A minibinder for a HigA family antitoxin

An arginine projects from a target helix beside a phenylalanine and a leucine, setting a positive charge at the rim of a hydrophobic patch. The target is a HigA family addiction module antitoxin from an unclassified Terasakiella, and the site also includes an acidic helix and a long loop. Every structure and binding effect described here was computed, and none was measured.

Target sequence: MTQDIIRREDLHKIDFSDICDGGTLVPVHPGEIILEDFLKPLDMTPYRLAKELHVPVNRMTAIVNGERAVTVDTGMRLSKFFGTTVEFWLRLQNAYDMSVTKVDLSKITPCNETAIQ

Starting binder, 93 residues: SKLKFGAEDIIELIENLEEFAKEEGNNLPERAYYKYQIKRLIESADGPIDKELKEKLDKIEESASNPEKTTKEFAETAIDLILSILAQLKKKQ

The binder's N-terminal loop ran alongside target residues I19 to L25. Its second helix reached from the target's F88, R91 and L92 to the acidic E32 and D37, while its first and fourth helices met the target's N-terminal region. Each round mutated the best design so far, called the reference.

Round 1 put G6→S on the binder, and predicted binding rose over the starting design. Serine kept the backbone hydrogen bond to target G23 and added packing against G22. A small side chain may have steadied a loop that glycine left flexible. This became the reference.

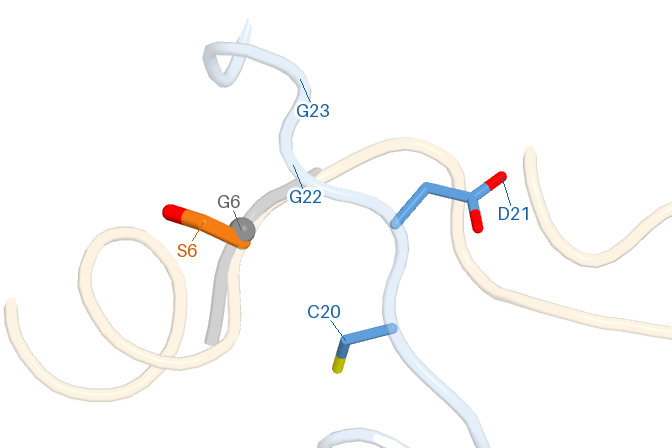
G6→S beside target C20 to G23, with the old side chain gray, the new one orange and target residues blue. Dashes in these pictures mark polar contacts in a single prediction; a bond that most other predictions lack is treated as absent in the text.

Round 2 evaluated K2→R + P29→A + Y36→R, and the result was a far tighter binder in the model. Binder R2 gained hydrogen bonds to the backbone of target S17, D18 and C20, plus a salt bridge to D21. The smaller A29 still rested on target F88 and L92. Where tyrosine had hydrogen-bonded to target D37, R36 formed salt bridges with both E32 and D37, a natural match for an acidic helix. The credit could not be divided, and all three were carried forward.

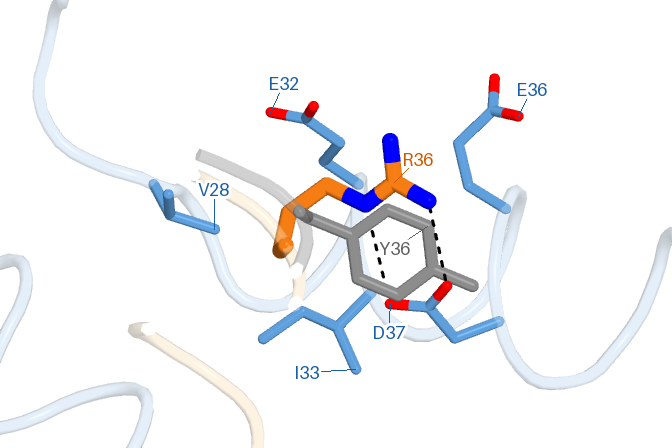
Y36→R among target V28, E32, I33, E36 and D37.

In round 3, grafting L3→K + E18→Q onto the reference greatly loosened its predicted grip. Leucine's backbone had paired with target I19 and D21, whereas lysine only grazed V26, and the binder's neighboring R2 lost contacts too. Neutral glutamine gave up the salt bridge to target R8. Either loss could have mattered, and the reference stood.

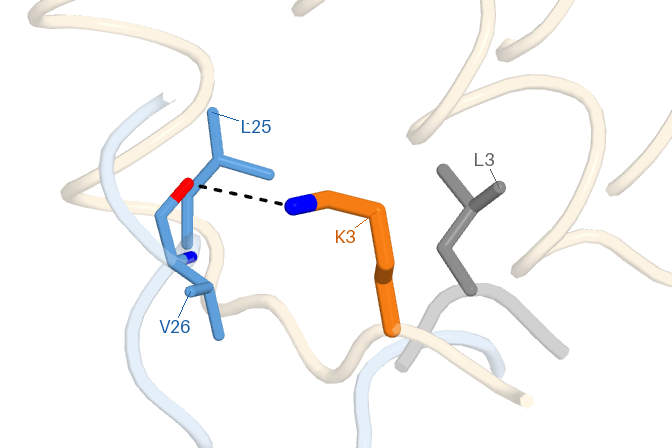
L3→K near target L25 and V26, with the old binder laid onto the new pose.

The computed affinity conferred by R2→Y + Q93→H in round 4 roughly equaled that of the reference, which was retained. Both new rings lay against target I19, as their predecessors had. Arginine's hydrogen bonds and salt bridge vanished at no net cost, suggesting that they were dispensable.

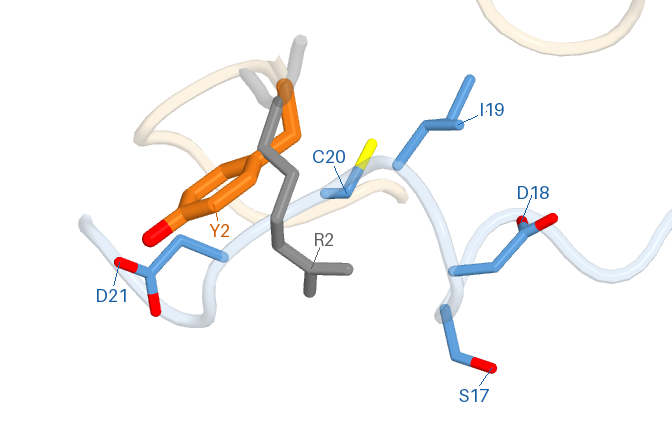
R2→Y beside target S17 to D21.

Round 5 placed L3→F + Y33→F on the binder, and predicted binding fell. F3 preserved the backbone pairing with target I19 and D21. F33, lacking a hydroxyl, lost the hydrogen bond to the target's V28 backbone and traded contact with P27 for A95. The contacts did not settle which mutation was responsible, and neither was kept.

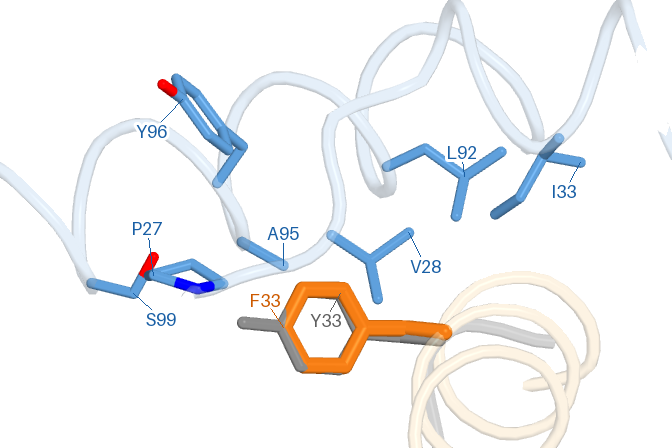
Y33→F among target P27, V28, L92 and A95.

Round 6 tested F5→Y alone, giving a binder modelled as about as tight as the reference. Either ring lay against target T24 and L25, and the added hydroxyl found no steady partner there. The reference was unchanged.

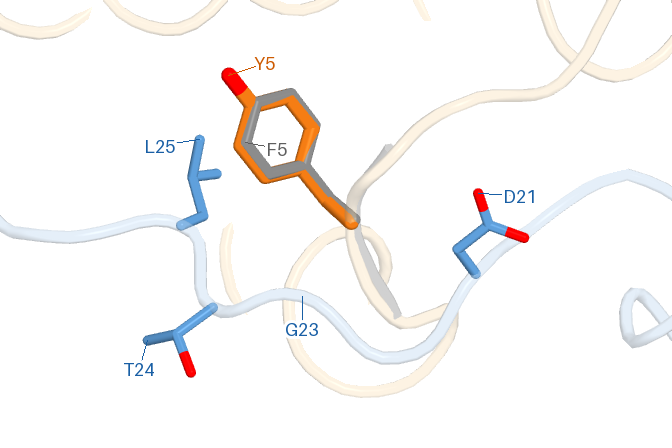
F5→Y beside target T24 and L25.

Adding L3→K + E18→K + E30→D in round 7 weakened the predicted grip, and the set was dropped. K3 again lost the backbone pairing with the target loop. K18 still touched target R8, but offered a like charge in place of a salt bridge. D30 preserved the bridge to target R91, making the other two mutations the likelier causes.

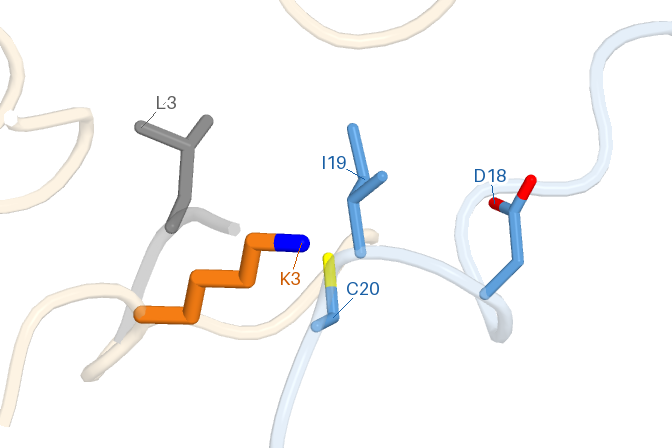
L3→K near target D18, I19 and C20.

In round 8, the affinity expected from Y33→L + K35→N + K90→Y about matched that of the reference, which stayed. L33 packed against target V28 and L92 without tyrosine's hydrogen bond, and N35 shed only a marginal contact with target D37. Y90 lost lysine's polar links to target D15 and D18 and settled against I14 and F16. Hydrophobic contact may have compensated for the polar losses.

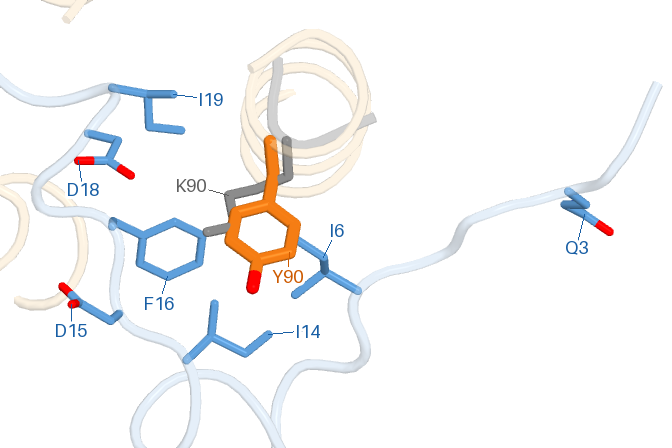
K90→Y among target I14, D15, F16 and D18.

Round 9 introduced A29→L, and predicted binding dropped sharply. Leucine reached target R91 as well as F88 and L92, but the binder's N26, L28 and Y33 lost contacts with target R91, F88 and P27, respectively. The larger side chain probably wedged apart a close fit. Alanine was retained.

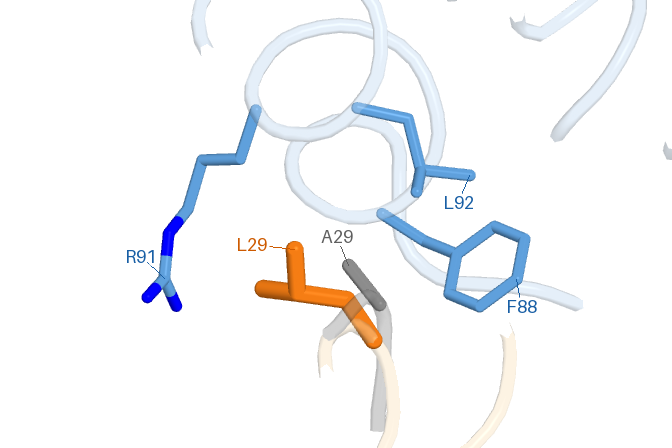
A29→L against target F88, R91 and L92.

Round 10 examined L3→M + S6→T + N27→D and yielded a looser binder by computation. M3 had no lasting target contact, and T6 touched target G22 but lost serine's backbone bonds to D21 and G23. A new salt bridge from D27 to target R91 apparently could not offset the unpairing of the loops. None was adopted.

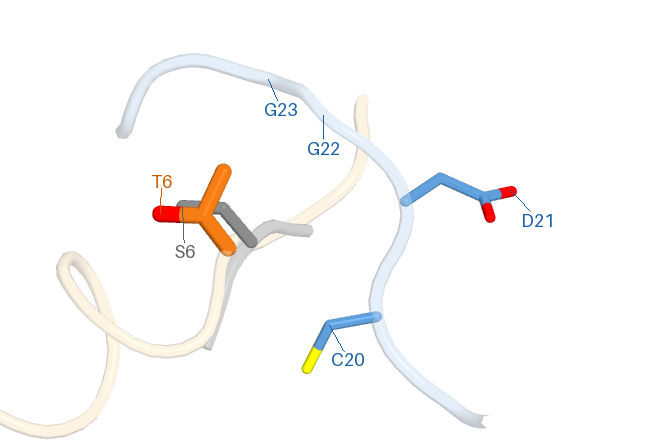
S6→T beside target C20 to G23.

Grafting A32→I + R40→L + Q93→Y onto the reference in round 11 loosened its modelled grip severely, so the set was discarded. R40 had hydrogen-bonded to the backbone of target V26 and P27 and formed a salt bridge with E32, none of which leucine can do. I32 added contact with target I33, and Y93 stayed on target I19. Losing arginine was a plausible cause, though not an isolated one.

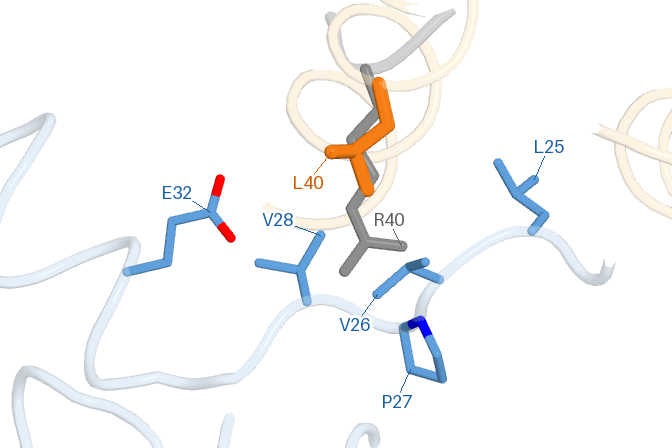
R40→L near target V26, P27, V28 and E32.

The predicted affinity with K4→L + R40→F + Q93→L in round 12 trailed far behind the reference, which stood. F40 lay against target V26 and E32 without arginine's polar bonds. L4 lost a backbone bond to target G23, while L93 touched target D18 and I19. A second large decline on replacing R40 suggested that hydrophobic bulk was no substitute for its charge and hydrogen bonds.

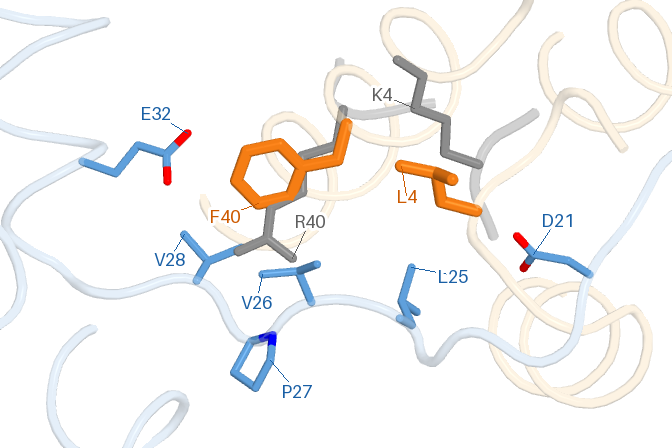
R40→F and K4→L with target D21, V26, P27 and E32.

Round 13 put E15→Q + N27→W + L83→H on the binder, and computed binding went down. Q15 lost a glancing contact with target R8, and W27 leaned on target R91. H83 left target R8 and hydrogen-bonded to the backbone of I6. The binder's I14 and E18 also lost hold of R8, perhaps outweighing new contacts to it from binder E76 and I79. These mutations were set aside.

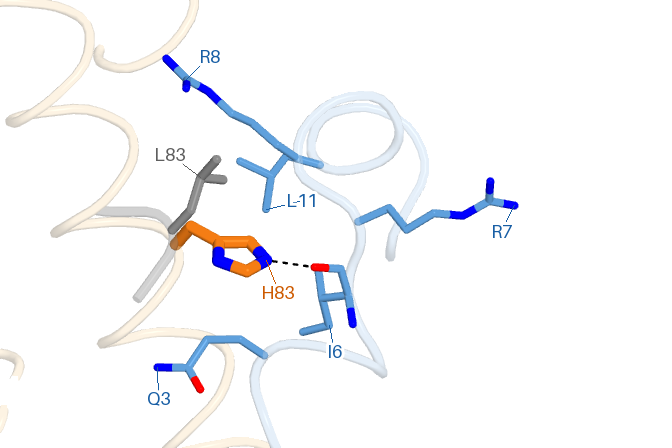
L83→H among target I6, R8 and L11.

Round 14 evaluated F5→Y + E30→M, and the resulting binder was predicted to be tighter than the reference. Y5 kept the packing against target T24 and L25. M30 surrendered the salt bridge to target R91 and only brushed A95, while binder A29 gained contact with that arginine. Since F5→Y alone had been neutral, the gain pointed to E30→M, by itself or with the tyrosine, though the contacts did not clearly explain it. Both entered the reference.

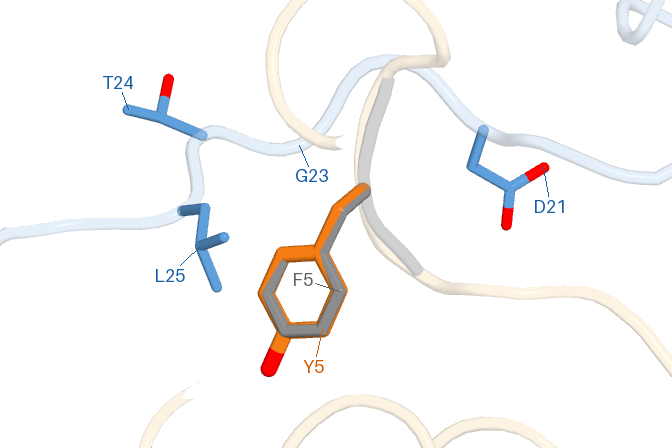
F5→Y with target D21, G23, T24 and L25.

In round 15, adding R2→L + K90→R left the expected grip about the same, and neither was taken up. L2 retained only the packing on target I19. R90 lay against target I14, F16 and I19 without lysine's polar bonds to D15 and D18. Once more, the salt bridges at these positions seemed optional.

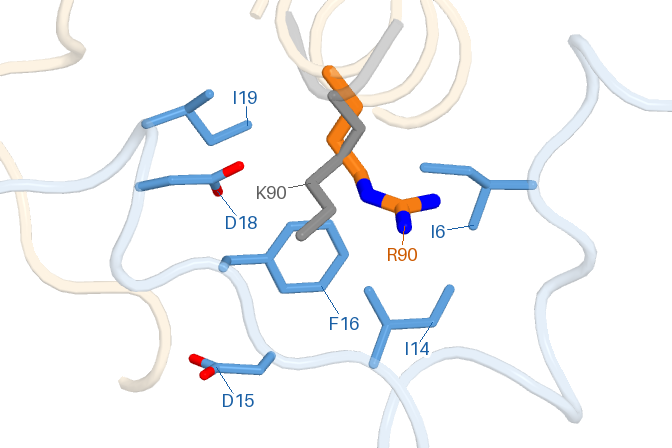
K90→R among target I14, F16, D18 and I19.

The affinity computed for R2→K + E18→A + L86→P in round 16 fell far short of the reference, which was kept. K2 lost arginine's polar bonds, and A18 lost the salt bridge to target R8. P86 still touched target F16, but the binder shifted on the target and its S6 and A7 lost contacts. Proline lacks the amide hydrogen that a helix relies on, so it may have distorted the fourth helix.

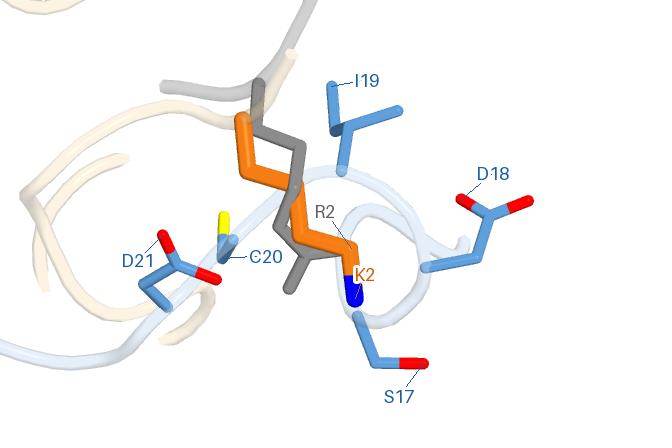
R2→K beside target S17 to D21.

Round 17 introduced Y5→W + L13→F + N27→D, and predicted binding declined. W5 kept contact with target L25 but lost T24, while F13 met that same L25, as leucine had. Two enlarged side chains may have crowded the loop, where binder S6 lost its backbone bond to target D21. D27 again bridged to target R91 without rescuing the design, and the reference held.

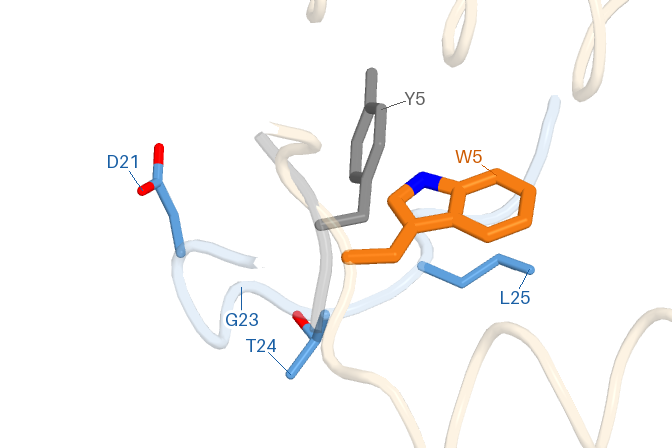
Y5→W beside target T24 and L25.

Round 18 tested L3→K + N26→W + K90→H, producing a binder modelled as looser, which was not kept. K3 again lost the pairing with target I19 and D21. H90 relinquished lysine's contacts around target F16 and only grazed I6, while W26, like asparagine, scarcely reached target R91. The cost probably arose along the target loop.

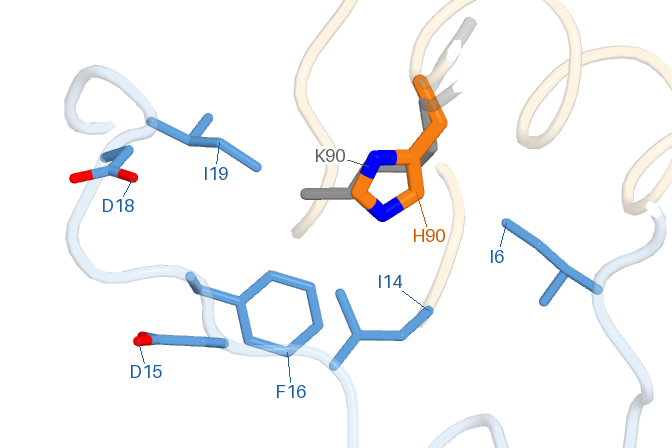
K90→H near target I6, F16, D18 and I19.

Grafting K4→Q onto the reference in round 19 left its predicted grip essentially unchanged. Both residues bonded to target G23 through the backbone, so the positive charge appeared unnecessary. Lysine stayed.

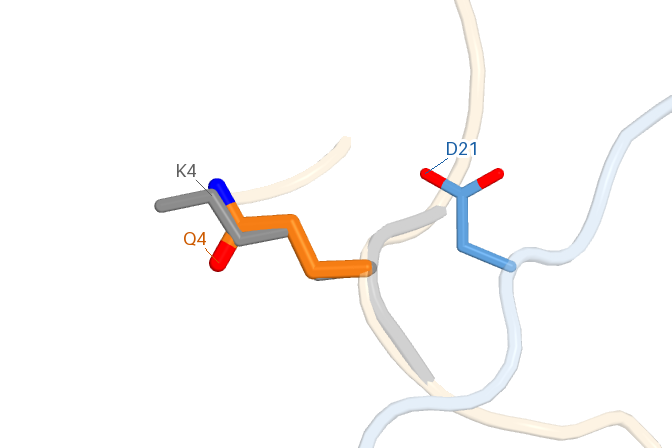
K4→Q near target D21.

The best design was the one from round 14, carrying K2→R + F5→Y + G6→S + P29→A + E30→M + Y36→R. It was predicted to bind far better than the start, with a confidently modelled interface.

Final binder: SRLKYSAEDIIELIENLEEFAKEEGNNLAMRAYYKRQIKRLIESADGPIDKELKEKLDKIEESASNPEKTTKEFAETAIDLILSILAQLKKKQ

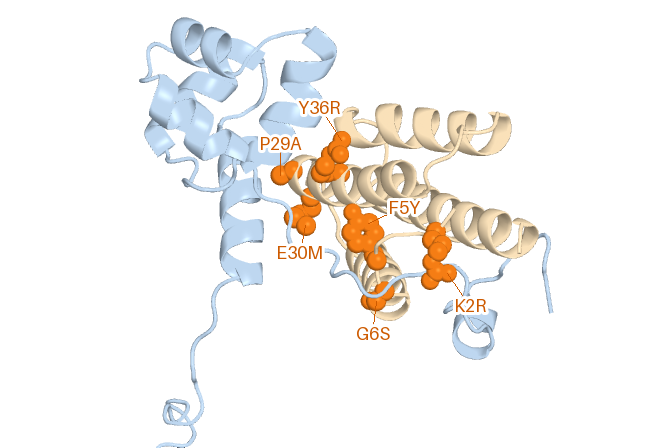
The final complex, with the target pale blue, the binder pale orange and side chains that differ from the start as orange spheres.

Against this target, the predictions favored a binder whose residues 3 to 6 paired backbone to backbone with target I19, D21 and G23. That meant leucine at position 3, phenylalanine or tyrosine at 5, and serine at 6. On the second helix they favored a small alanine at 29 against target F88 and L92, methionine over glutamate at 30, and arginines at 36 and 40 facing the acidic helix. Glutamate at binder position 18, opposite target R8, also seemed worth keeping, whereas binder positions 2, 90 and 93 tolerated several side chains that preserved packing.

The clearest thing to avoid was bulk at binder position 29. On the less certain evidence of combined mutations, the predictions also disfavored lysine or methionine at 3, a hydrophobic residue at 40, larger rings at 5 and 13 together, and proline within the fourth helix.